# Mutational analysis of a nanobody designed against a YlxR family protein

The surface of the YlxR family protein from a Clostridiaceae bacterium mixes charged and nonpolar side chains. A binder must cover the nonpolar groups without cutting nearby charges off from both water and polar partners.

Target sequence: MCAGCRERFEKTSMIRVARSPEGSAMYDPTKRITGRGAYLCYNRKCIDIARKRRALERALKVNIPDSLWEELGRALEEHTADEVIGSDCRSNTK

Starting nanobody (VHH): QVQLVETGGGLVQPGGSLRLSCTASGFTISDNLMTWYRQAPGKQRELVAVITPSGSRANYTDSVRGRFTISRDNTKNMVYLQMNSLKPEDTAVYYCNVYGSNSWGQGTQVTVSS

All structures and binding effects described here are computed predictions, not experimental measurements. Residues are numbered sequentially along each chain, not by an antibody scheme. Each design mutates the binder and is compared with the parent sequence, the best obtained up to that point.

Design 1. If D31Y+N59Y is introduced, binding is predicted to weaken. The mutations replace small polar side chains in CDR1 and CDR2 with aromatic ones. Neither this design nor the starting nanobody can be placed reliably on the target, so contacts cannot explain the loss.

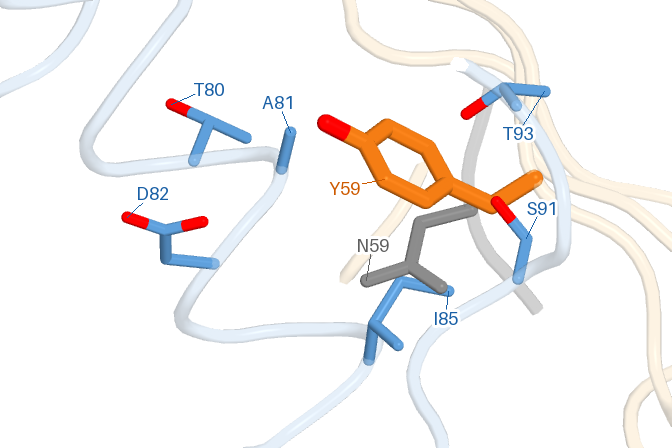
N59Y near target A81, D82 and I85, with the old side chain gray, the new one orange and target residues blue. In every panel, a dashed line is a polar contact in that particular model; the discussion ignores those that don't recur across predictions.

Design 2. The binder bearing P53Y is expected to engage the target less tightly than the parent sequence does. Its position remains uncertain, although removing proline may loosen a useful CDR2 conformation.

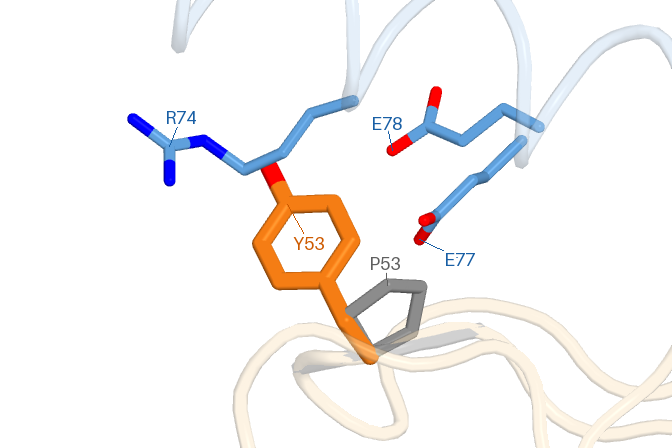
P53Y near target R74, E77 and E78, with the old binder superimposed on the new pose.

Design 3. The I29L+P53Y variant's modelled grip is looser than before. Adding a conservative CDR1 mutation does not rescue the proline replacement, and there is still no dependable interface to interpret.

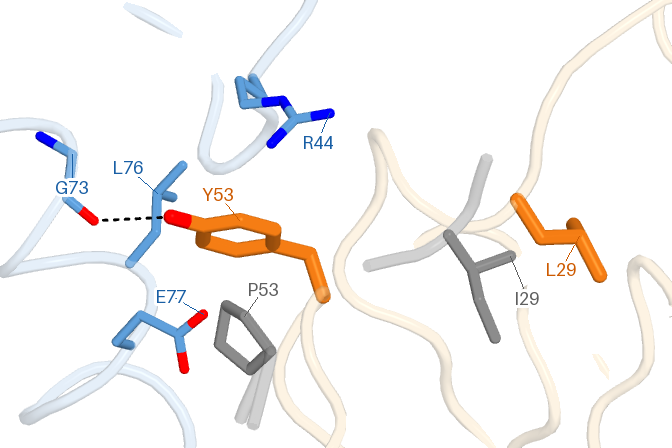
I29L+P53Y with target R44, G73, L76 and E77.

Design 4. If Y99E is introduced, predicted binding weakens. A carboxylate replaces an aromatic ring in CDR3 and could be costly to bury, but the binding mode is too uncertain to confirm this.

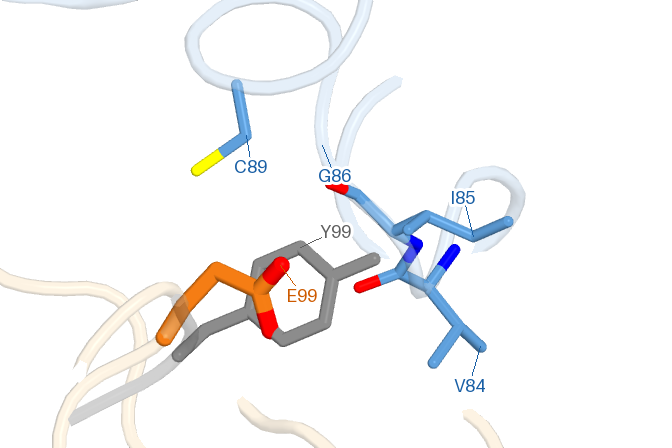
Y99E near target V84, I85 and C89, with the old binder superimposed on the new pose.

Design 5. The binder bearing L33N is predicted to engage the target less tightly. An amide replaces a similarly sized hydrocarbon in CDR1, which suggests that nonpolar character matters here, though no reliable contacts are available.

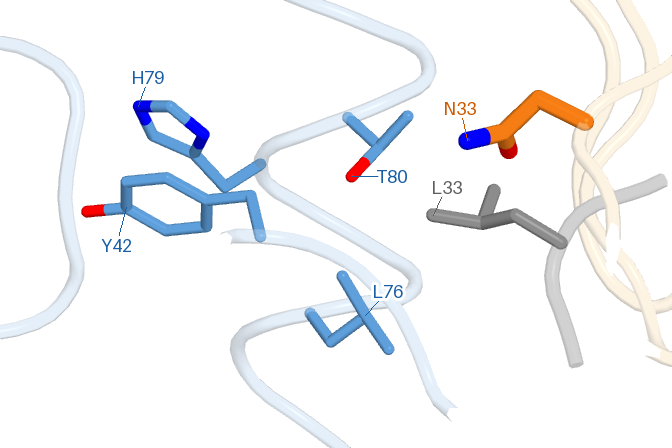
L33N with target Y42, L76, H79 and T80.

Design 6. The N59D variant's computed grip is looser than that of the parent sequence. This CDR2 mutation adds negative charge with little change in shape, and the complex remains poorly defined. The starting nanobody is still the parent sequence.

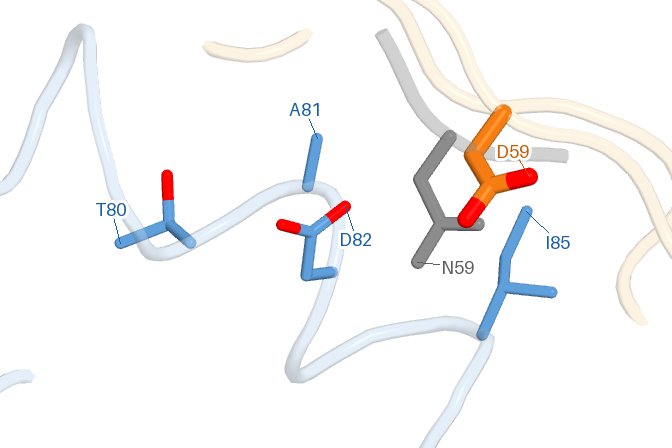
N59D with target T80, A81, D82 and I85.

Design 7. If N32S+R57V+Y99L is introduced, binding is predicted to improve. The nanobody now adopts a well-defined position. In CDR1, S32 hydrogen-bonds to target N43. In CDR2, V57 grazes target E77 and A81, while L99 in CDR3 rests against target Y42 and V84, suitable neighbors for an aliphatic side chain. The gain cannot be assigned to any one mutation, and all three enter the parent sequence.

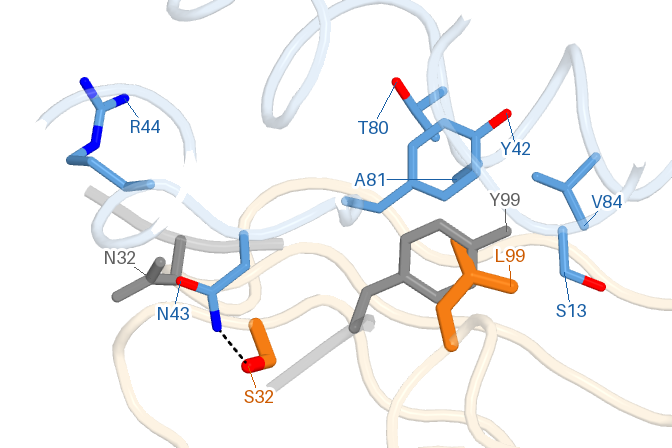
N32S+Y99L with target S13, Y42, N43 and V84.

Design 8. The binder bearing D31E+S56P+N59Y is expected to engage the target far less tightly. In the parent sequence, binder D31 lies against target R44 and K45, sharing a backbone hydrogen bond with R44. Binder S56 hydrogen-bonds to target E77, and binder N59 bonds to target D82 while contacting A81 and I85. The variant loses its defined position, possibly because several polar contacts are disturbed together.

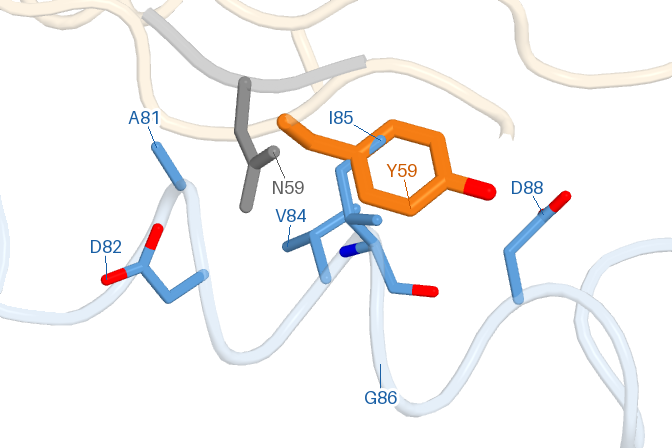
N59Y near target A81, D82 and I85, with the variant superimposed on the earlier design's pose.

Design 9. The L33F variant's predicted grip is far looser than before. Binder L33 fits against target L76, T80 and A81, whereas the phenylalanine variant has no reliable placement. Together with L33N, this suggests a nonpolar space that suits leucine but cannot accommodate a rigid ring.

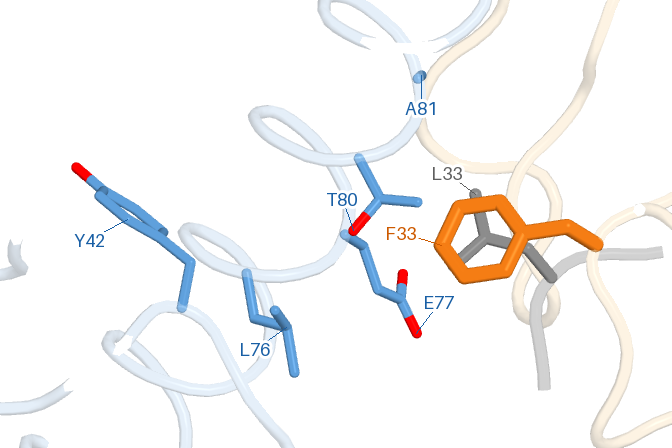
L33F with target Y42, L76, T80 and A81.

Design 10. If S56Y is introduced, modelled binding weakens. The CDR2 serine hydrogen-bonds to target E77, but tyrosine makes no persistent target contact. Its hydroxyl probably lies too far from the backbone to serve the same role, and its ring adds no packing in return.

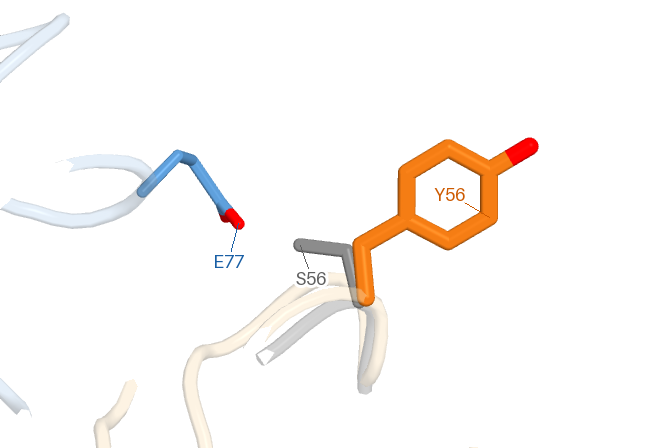
S56Y with target E77.

Design 11. The binder bearing V50L is predicted to engage the target much less tightly. Valine at this CDR2 position sits against the helical target residues A81 and I85. With leucine the binding mode becomes uncertain, suggesting that one extra carbon crowds a close fit.

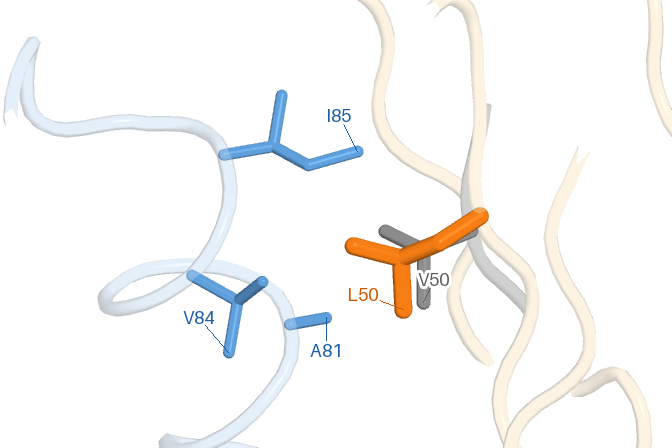
V50L with target A81, V84 and I85.

Design 12. The S54A variant's expected grip is about the same as before. This CDR2 residue loses its side-chain hydrogen bond to target E77 but keeps the one from its backbone. Elsewhere, binder L33 gains a backbone hydrogen bond with target Y42, and binder S56 gains a bond to the E77 backbone. Binder L33 and L47 lose packing against target A81 and V84, respectively. The hydroxyl appears dispensable, or its loss is offset. The parent sequence keeps S54.

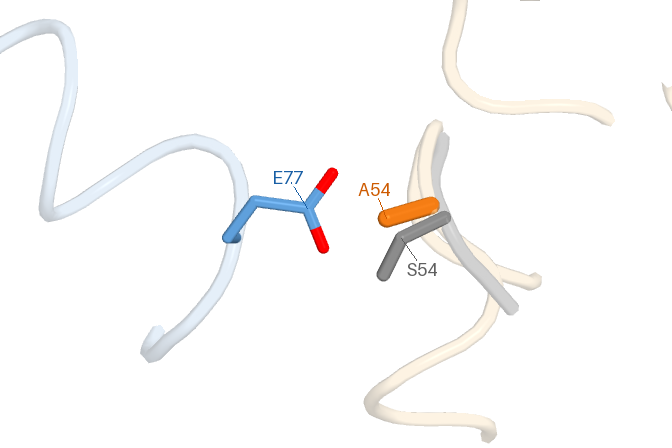
S54A with target E77.

Design 13. If L33V+V50R+S101V is introduced, binding is predicted to weaken sharply. The mutations shorten the side chain facing target L76, T80 and A81, put a long cation where valine met A81 and I85, and alter a CDR3 residue that only brushes target F9. No trustworthy pose remains. Disrupted nonpolar packing is plausible, but the individual effects cannot be separated.

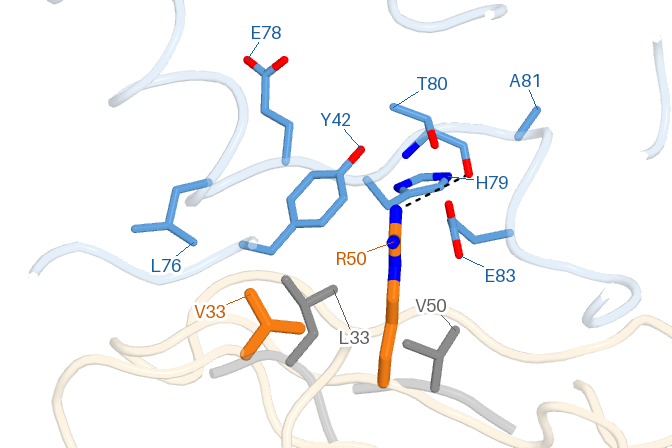
L33V+V50R with target Y42, L76, T80, A81 and E83.

Design 14. The binder bearing L99V is predicted to engage the target far more tightly than the parent sequence does. Valine keeps the CDR3 contacts with target Y42 and V84 and adds one with S13. Binder L33 also gains a backbone hydrogen bond with target Y42 while losing contact with A81. Since those L33 changes accompany S54A without net benefit, the better fit of a compact side chain at position 99 is the likelier explanation. L99V is carried forward.

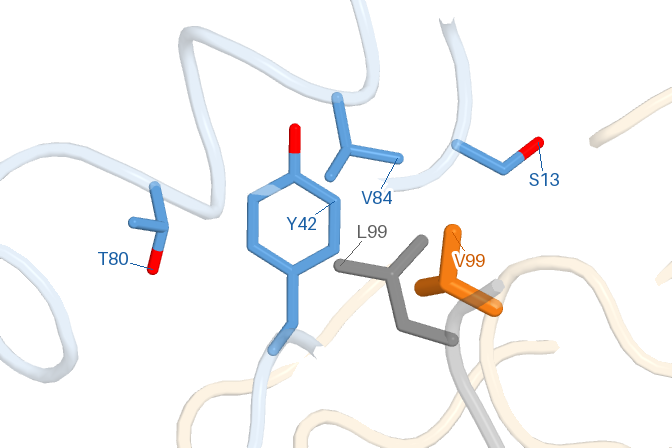
L99V with target S13, Y42, T80 and V84.

Design 15. The S30K+T52V variant's computed grip is tighter than before. Position 30 in CDR1 makes no lasting target contact as either serine or lysine. In CDR2, V52 retains threonine's packing against target E77, but binder positions 52 and 56 both lose their hydrogen bonds to that residue. The contacts therefore do not explain the gain. Easier burial of valine or long-range attraction between lysine and the acidic helix could contribute. Both mutations are carried forward.

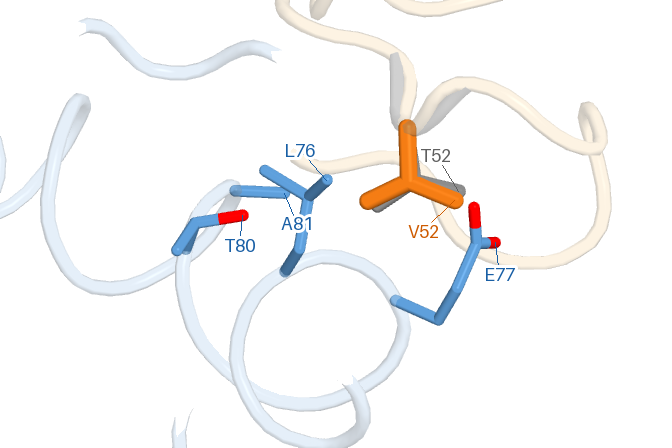
T52V with target L76, E77, T80 and A81.

Design 16. If V52P+S56D+G100R is introduced, binding is expected to weaken greatly. In the parent sequence, binder V52 rests against target E77, binder S56 makes only slight contact with it, and G100 in CDR3 skims target F9 and S13. The variant cannot be positioned reliably. Proline may distort CDR2, aspartate may repel E77, and arginine may be too bulky, but none is tested alone.

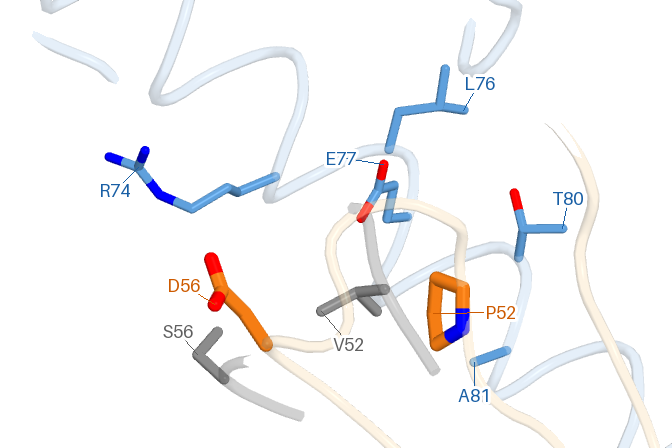
V52P+S56D with target R74, L76, E77 and T80.

The best sequence overall is design 15, which carries S30K+N32S+T52V+R57V+Y99V relative to the start. It is predicted to bind far better than the starting nanobody, through a confidently modelled interface.

Final sequence: QVQLVETGGGLVQPGGSLRLSCTASGFTIKDSLMTWYRQAPGKQRELVAVIVPSGSVANYTDSVRGRFTISRDNTKNMVYLQMNSLKPEDTAVYYCNVVGSNSWGQGTQVTVSS

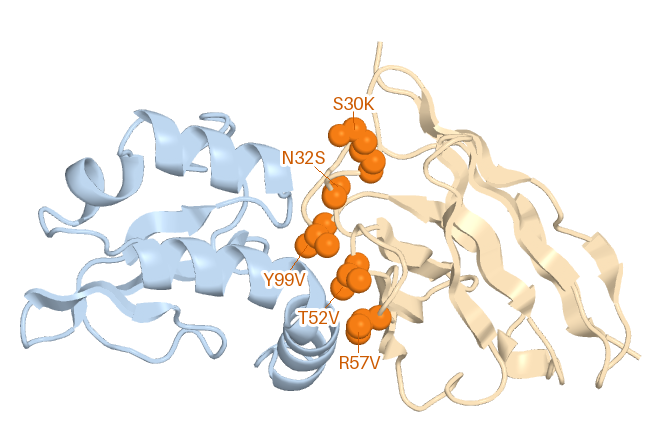
The final complex, with the target pale blue, the binder pale orange and side chains that differ from the start as orange spheres.

The predictions favor closely sized aliphatic side chains against the target's helical face and adjoining loops. Binder L33 covers target Y42, L76 and T80, binder V50 meets A81, V84 and I85, and binder V99 bridges S13, Y42 and V84. Framework residue L47 extends this surface over target V84, I85 and D88. Binder V52 and P53 lie against target E77, with the proline also reaching L76.

Around this core, the favored design makes backbone hydrogen bonds from binder D31 and L33 to target R44 and Y42, respectively. Binder S54 bonds to target E77, although alanine serves about as well. Binder N59 offers a neutral amide to target D82, which an aspartate would probably repel. The predictions argue against enlarging binder positions 33, 50 or 99, making position 33 polar, placing an acid at 59 or 99, or introducing tyrosine at 53 or 56.